Designing a minibinder against a rhodanese domain protein

The target is a rhodanese domain protein from Lachnoclostridium phytofermentans.

Target sequence: MYFEGVRLDEISRYIDRKDAIIVDLRKKEDYDKGHIPNAVSVPYTSSEELAEKVRYFKVIILYCYRGNLSMLAARDLSGIQGKVYHICGGIHAYPYRLER

Starting binder sequence: GNLYREALSHLDLDNPEDLALAEQVVAKSIKKAKKDGFTAADILDNIDQFLRIYYDPNDPYGELFAEDEEVDLDEALEELEEEAQ

A model of the two together, with the target as the first chain:
């Protein structure tokens, strides 16, 4: 299966879309220290809980620190209609200003 | 395929040291992706993304090389292709 990645310079296209959600899968402490603009804190516990948070969005962008957790989460996320992407390299590779 | 195309484009594969590094990055990334729970088919289909996840070109001897055990790239690829069938 191919994993759909979002390029770092394309993330801004989704920040202001109301039908898109950017999901920070890291723990809340890391989110509070800095996150991608408009990202929602959803620390990863299970694919079922994640699905409930993202079910009604048309675009779902998952990220973690490096990208391995968010790729697994994207693979295991089922029963949703939206298009799922991950950020390859995670927030570690994100070169722009973070929010607090 | 194009295992060296984008993630390792900064290396000169005609340089023996760069080639050795590139081979270990690929081999160790395959092993780490298996340990992280990805299937062989997923690893084969997305190898460049796994290299970008596990390998930091600004710290080439960082966490990916934390274990000093070398991994045979040809053997790792052969096993991966057999497991994906």
């Amino acid at each position: 299966m191919y994993f759909e990645g979002v390029r770092l310079d394309e993330i801004s296209r989704y920040i202001d879309r109301k039908d898109a959600i950017i999901v920070d899968l890291r723990k809340k402490e890391d989110y509070d220290k800095g996150h991608i603009p408009n990202a929602v804190s959803v620390p990863y516990t299970s694919s079922e809980e994640l699905a409930e948070k993202v079910r009604y969005f048309k675009v779902i962008i998952l990220y973690c620190y490096r990208g391995n957790l968010s790729m697994l989460a994207a693979r295991d996320l089922s029963g949703i209609q939206g298009k799922v992407y991950h950020i390859c390299g995670g927030i570690h590779a994100y070169p722009y200003r973070l929010e607090r | 395929g194009n295992l060296y195309r984008e993630a390792l484009s900064h290396l000169d594969l005609d340089n023996p040291e760069d080639l050795a590094l590139a081979e270990q990055v690929v081999a160790k990334s395959i092993k780490k992706a298996k340990k992280d729970g990805f299937t062989a088919a997923d690893i084969l289909d997305n190898i460049d993304q796994f290299l970008r996840i596990y390998y930091d070109p600004n710290d080439p001897y960082g966490e990916l090389f934390a274990e000093d055990e070398e991994v045979d790239l040809d053997e790792a690829l052969e096993e991966l292709e057999e497991e994906a069938q």

Nothing here comes from experiment: all structures and effects on binding are computational predictions.

Does changing the binder's N to R at position 46, together with E to Q at position 63, leave affinity intact? No, predicted affinity drops. N46, in the binder's second helix, hydrogen bonds to the backbone of target M1 and F3 and lies against Y2 and F3, while loop residue E63 only grazes target R66. The mutant has no reliable placement on the target. A short amide suits exposed backbone, so the long arginine is the likelier culprit, though the two substitutions are not separated. The starting design remains the current lead.

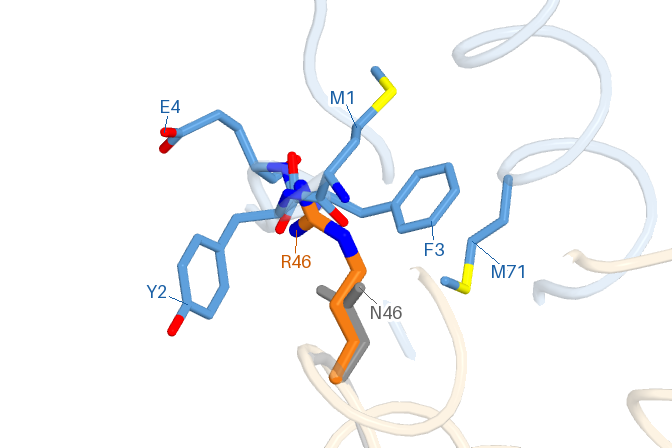
N to R at position 46, overlaid on the earlier design's pose near target M1, Y2 and F3, with the old side chain gray, the new one orange and target residues blue. In every panel, a dashed line is a polar contact in that particular model; some don't hold up in repeat predictions, and the text doesn't count them.

Is R to I at position 52 beneficial, detrimental, or neutral? Beneficial, by prediction. Both side chains rest on target C88 from the second helix, but a compact hydrocarbon plausibly suits cysteine better than a flexible, charged arginine. Elsewhere, binder D42 gains a salt bridge with target R75, and binder F38 and Y54 settle against target N68. This mutant becomes the current lead.

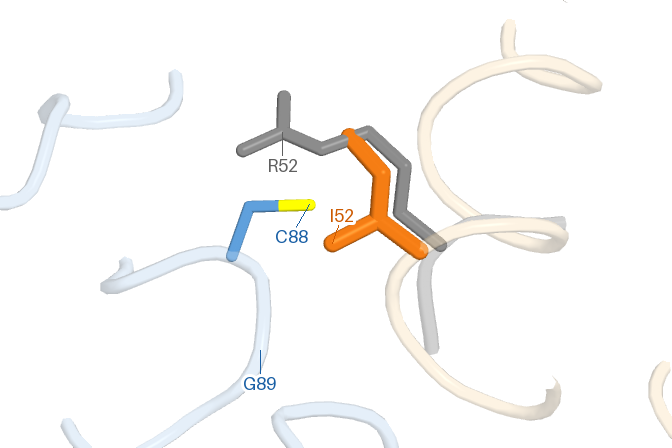
R to I at position 52, beside target C88 and G89.

For binding, is Q to N at position 49 an upgrade or a downgrade? A large predicted downgrade. From the second helix, Q49 hydrogen bonds to the target's F3 backbone and H86 side chain and leans on C88. With asparagine, the binding arrangement becomes uncertain. The amide is the same but the chain is one carbon shorter, which suggests that reach matters here. Q49 stays.

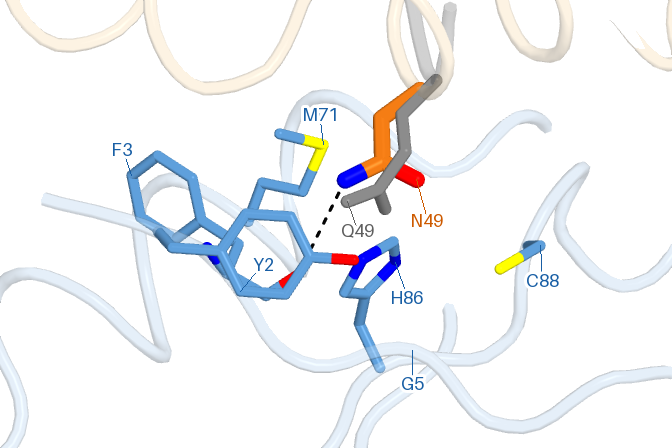
Q to N at position 49, with target F3, H86 and C88.

Does affinity survive F to Y at position 38, I to V at 52, Y to Q at 54 and D to E at 56? No, predicted affinity falls sharply. In the current lead, loop residue F38 nestles among target F3, N68, M71 and L72. Binder I52 touches target C88, Y54 touches N68, and D56 hydrogen bonds to H92. The mutant cannot be placed with any assurance. Tyrosine's hydroxyl may be unwelcome in a largely oily site, but any of the four could contribute, and none is kept.

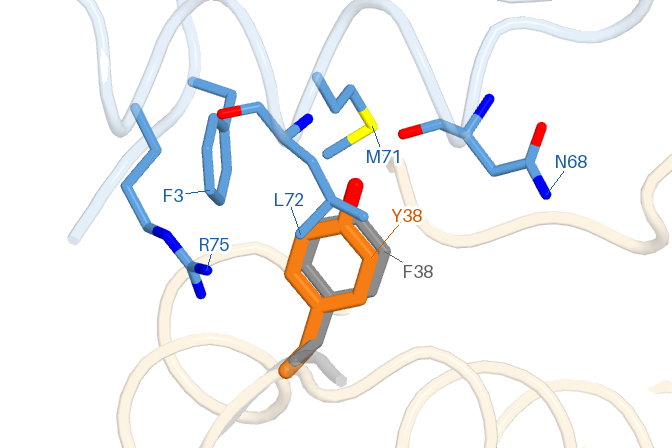
F to Y at position 38, overlaid on the earlier pose among target F3, N68, M71 and L72.

Would you call F to I at position 38 with N to W at position 46 beneficial, detrimental, or neutral? Strongly detrimental in the prediction, with no dependable complex. Isoleucine is hydrophobic but lacks the broad ring that meets target F3, M71 and L72. Tryptophan puts bulk where an amide bonded to the backbone of target M1 and F3. Either could be enough, and both are dropped.

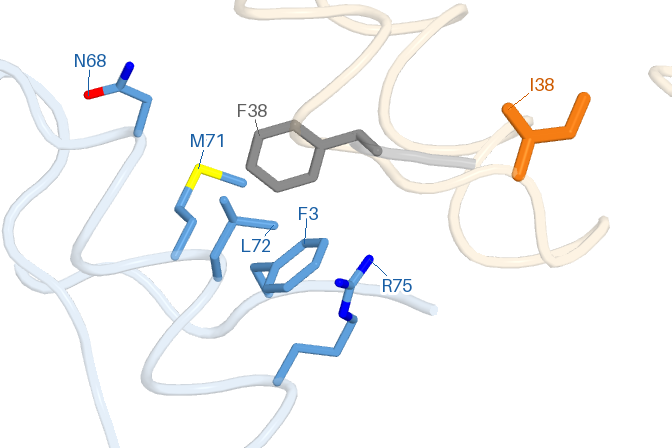
F to I at position 38, overlaid on the earlier pose near target F3, M71 and L72.

Is D to E at position 45 an upgrade or a downgrade? Neither; it is a predicted sideways move. D45, in the second helix, hydrogen bonds to the backbone of target M1. The longer glutamate keeps that bond, reaches the Y2 backbone too, and rests against M1. Extra contacts on a chain end, which is often mobile, may be worth little. The current lead keeps D45.

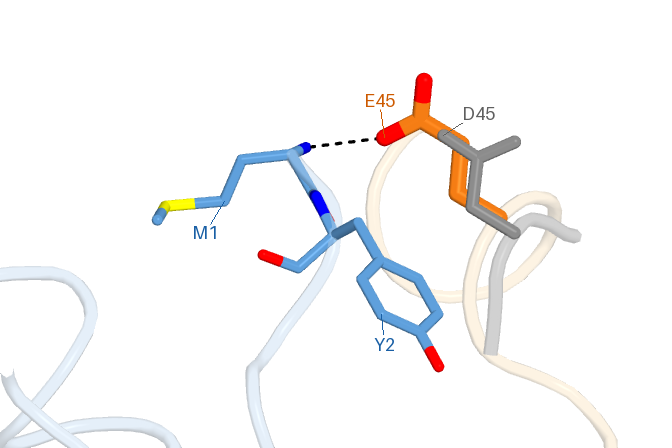
D to E at position 45, beside target M1 and Y2.

Does F to T at position 38, on its own, leave affinity intact? No, predicted affinity drops steeply, and the binder has no well-defined position. Here the loss belongs to one substitution. Small, polar threonine presumably cannot cover the surface that target F3, N68, M71 and L72 offer to phenylalanine. F38 is retained.

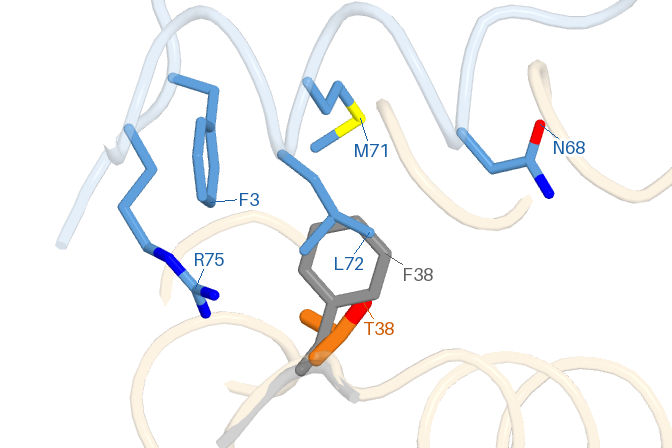
F to T at position 38, overlaid on the earlier pose with target F3, N68, M71 and L72.

How should we class I to V at position 53: beneficial, detrimental, or neutral? It is predicted to be beneficial. I53, in the second helix, lies against target R66, G67, N68 and M71. Valine gives up M71 but keeps the others, and the binder's backbone at positions 52 and 53 now hydrogen bonds to target R66. A slightly smaller side chain may let the helix sit closer to this target loop. V53 joins the current lead.

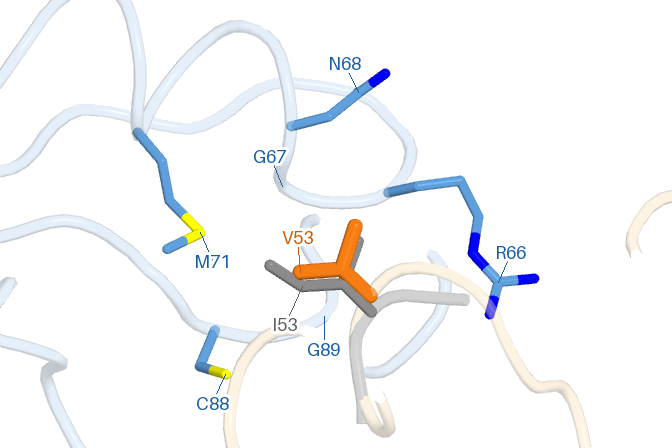
I to V at position 53, with target R66, G67, N68 and M71.

Is the mutant with A to K at binder position 66 an upgrade or a downgrade? Neither, as modelled. This loop position makes no lasting contact with the target as alanine or as lysine, so the added charge has no evident partner there. The current lead is unchanged.

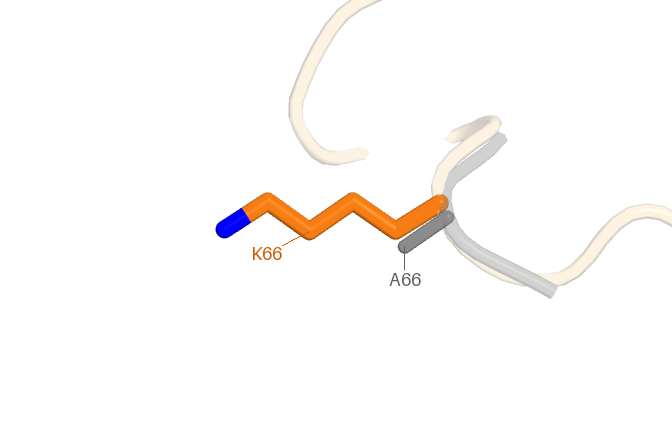
A to K at binder position 66, with no target residue near enough to draw.

Is affinity intact after F to Y at position 38 and Y to F at position 55? No, the predicted loss is large, and the docking is unreliable. Loop residue Y55 merely brushes target R66, whereas F38 is closely engaged with target F3, N68, M71 and L72. Both mutants carrying Y38 fare badly, which casts suspicion on its hydroxyl, although it is never tested alone. Neither substitution is kept.

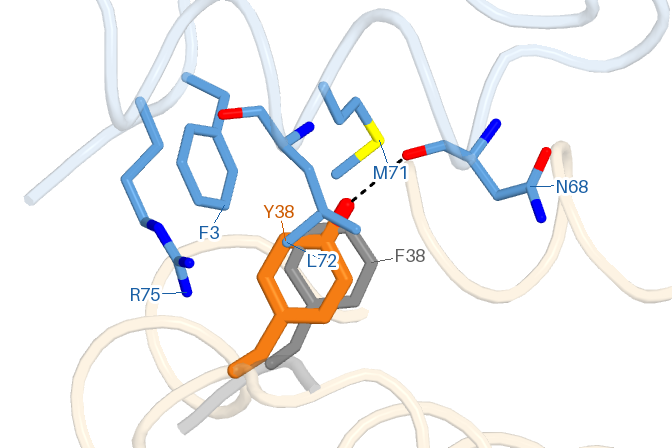
F to Y at position 38, among target F3, N68, M71 and L72.

What about R to Y at position 5: beneficial, detrimental, or neutral? Neutral, the prediction says. Neither side chain holds a steady contact with the target from this loop. The bond from the binder's I52 backbone to target R66 disappears without apparent cost. The current lead keeps R5.

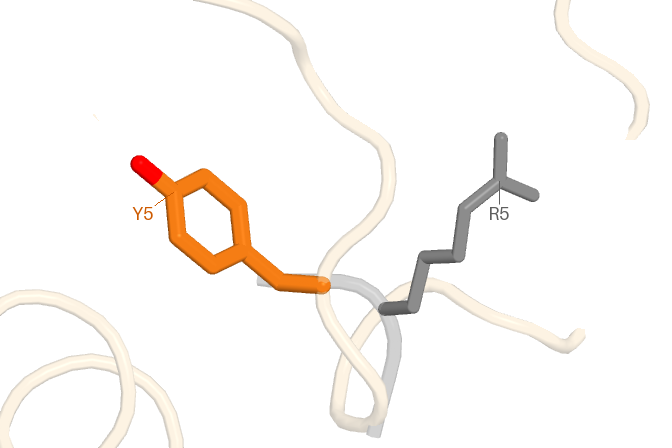
R to Y at position 5, with no target residue close enough to show.

Do V to H at position 53 and D to E at position 56 make an upgrade or a downgrade? A major predicted downgrade, leaving no trustworthy binding geometry. V53 fits against target R66, G67 and N68, and loop residue D56 hydrogen bonds to target H92. Since trimming position 53 helped, a larger, polar ring may crowd it. Yet E56 also appeared in an earlier poor mutant, so the blame stays open. Both are discarded.

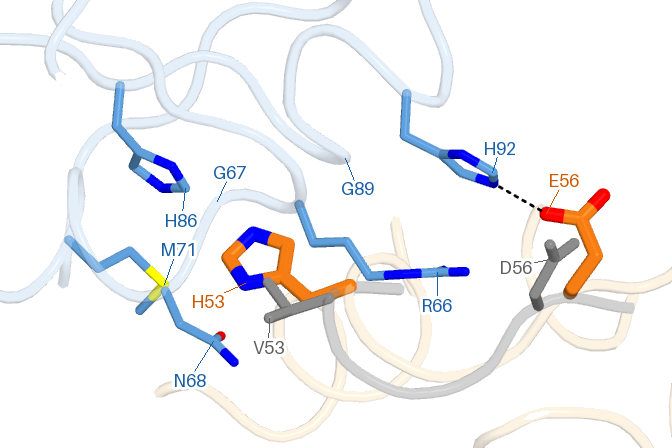
V to H at position 53 and D to E at position 56, near target R66, G67, N68 and H92.

Do I to M at position 47 and F to I at position 50 leave affinity intact? No, predicted affinity actually increases. Both sit in the second helix. Position 47 has no steady target contact either way, and where F50 pressed against target M71, isoleucine hardly reaches it. Binder D42 also loses its bond to the target's M1 backbone. These contacts do not explain the gain, and neither substitution can claim it alone. Both enter the current lead.

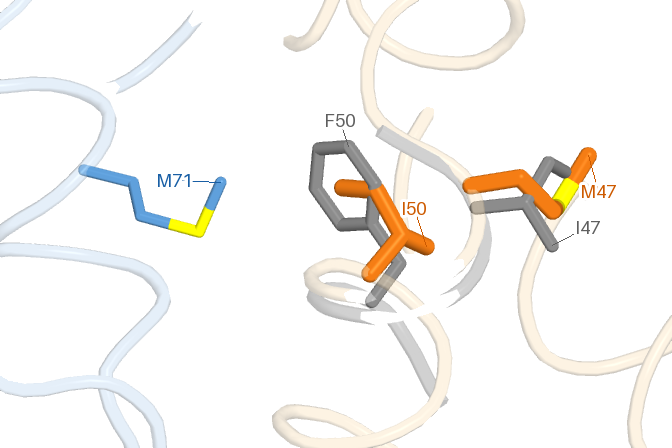
F to I at position 50 and I to M at position 47, with target M71.

Taken together, are E to Q at position 6, F to M at 38, D to S at 42 and D to F at 45 beneficial, detrimental, or neutral? Severely detrimental, by prediction, and the complex is poorly defined. In the current lead, E6 and D42 form salt bridges with target R7 and R75 respectively, D45 bonds to the target's M1 backbone, and F38 occupies its hydrophobic site. The mutant removes three acids and the ring at once, so no single cause can be assigned. It is set aside.

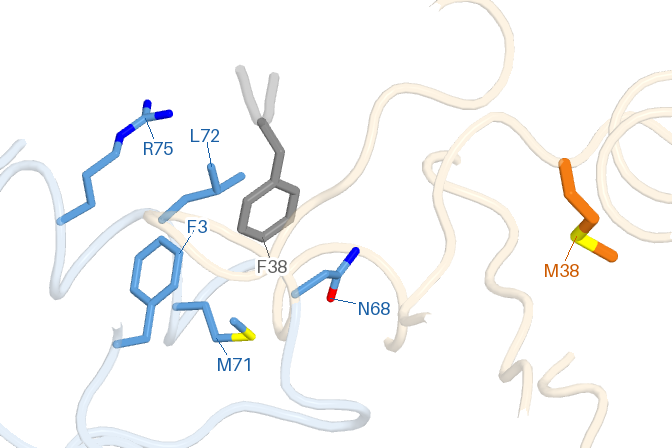
F to M at position 38, overlaid on the earlier pose near target F3, M71, L72 and R75.

Is E to Q at position 23 an upgrade or a downgrade? Neither; predicted binding is about the same. This position in the first helix makes no persistent target contact with or without its charge, which fits the lack of effect. E23 stays.

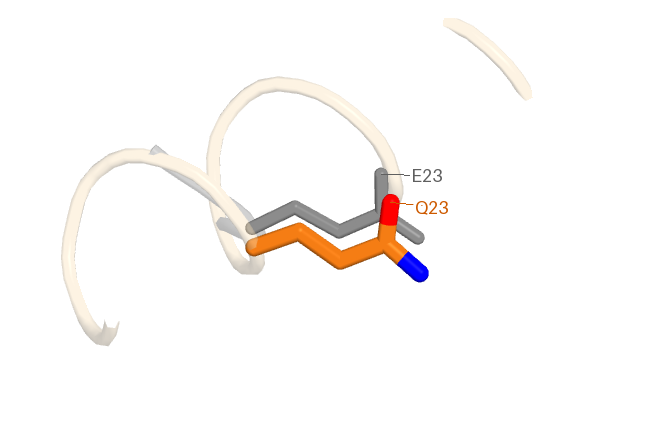
E to Q at position 23, with no target residue within drawing distance.

Is affinity unchanged by R to Y at position 5, D to E at 42, A to K at 66 and D to E at 74? No, it is predicted to rise. Only position 42 holds steady contacts with the target, and glutamate, like aspartate, lies against target F3 and forms a salt bridge with R75. The backbone of binder Y55 also gains a hydrogen bond to target R66. Y5 and K66 were each neutral in an earlier lead, and E74 sits in the third helix without a target partner. The longer acid at 42 is thus a reasonable but unproven explanation. All four pass into the current lead.

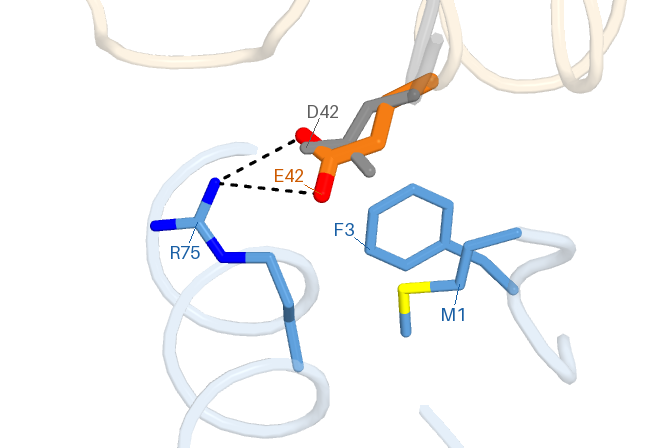
D to E at position 42, with target M1, F3 and R75.

Is D to S at position 56 beneficial, detrimental, or neutral? Detrimental, as computed. Serine still hydrogen bonds to target H92, but the binder's backbone at positions 52, 53 and 55 loses its bonds to target R66. Perhaps aspartate shapes this loop, or its charge helps hold the arginine nearby. D56 is kept.

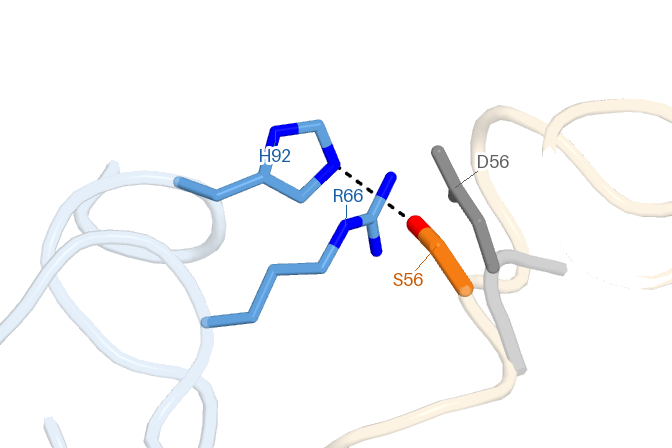
D to S at position 56, with target R66 and H92.

For binding, is Y to E at position 54 an upgrade or a downgrade? A steep predicted downgrade, with the binder's placement left in doubt. Y54, in the second helix, only skims target R66 and N68 in the current lead, too lightly to explain such a loss. The ring may instead support the binder's own structure beside the interface. Y54 remains.

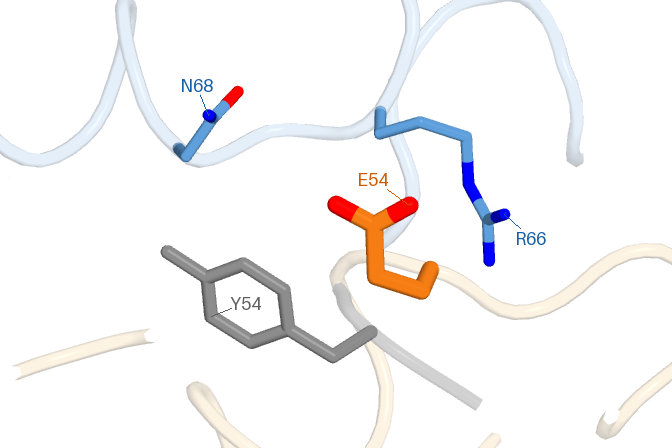
Y to E at position 54, overlaid on the earlier pose near target R66 and N68.

Does D to Y at position 45 leave affinity intact? Yes, predicted affinity is intact. Aspartate bonds to the target's M1 backbone and lies against Y2, while tyrosine keeps only the Y2 contact. With glutamate also tolerated earlier, that hydrogen bond looks dispensable. The current lead keeps D45.

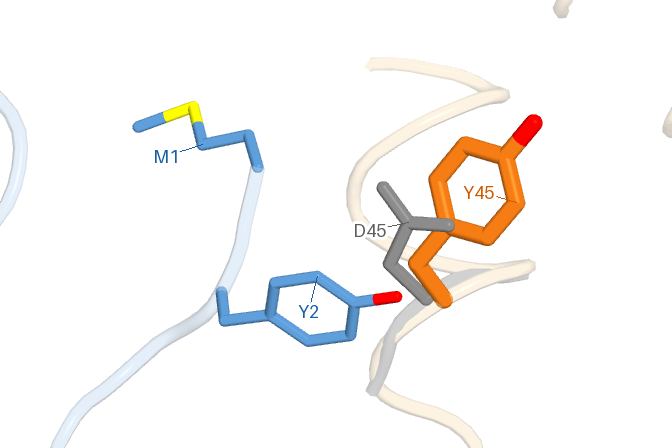
D to Y at position 45, beside target M1 and Y2.

The best design overall carries Y5, E42, M47, I50, I52, V53, K66 and E74. It is predicted to bind far better than the starting design, and its interface is modelled with confidence.

Final binder sequence: GNLYYEALSHLDLDNPEDLALAEQVVAKSIKKAKKDGFTAAEILDNMDQILIVYYDPNDPYGELFKEDEEVDLEEALEELEEEAQ

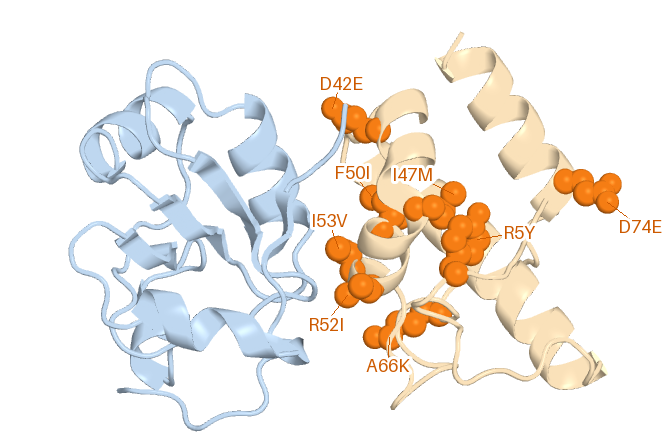
The final complex, with the target pale blue, the binder pale orange and side chains that differ from the start as orange spheres.

So what does this target want? The predictions favor phenylalanine at binder position 38, against target F3, N68, M71 and L72, flanked by binder D36 bonding to N68 and the G37 backbone bonding to R75. They favor an acid at 42 facing target R75, asparagine at 46 for the target's N-terminal backbone, and the full reach of glutamine at 49 for target F3 and H86. Compact hydrophobic residues, I52 and V53, go with backbone bonds to target R66, while Y54 and D56 are worth preserving, the latter beside target H92.

Position 45 is forgiving, and lone substitutions away from the interface change little. The predictions argue against shortening Q49, putting an acid at 54, or trading D56 for serine. Every mutant that replaces F38 fares badly, and large side chains at 46 or histidine at 53 also look risky, though those appear only alongside other substitutions.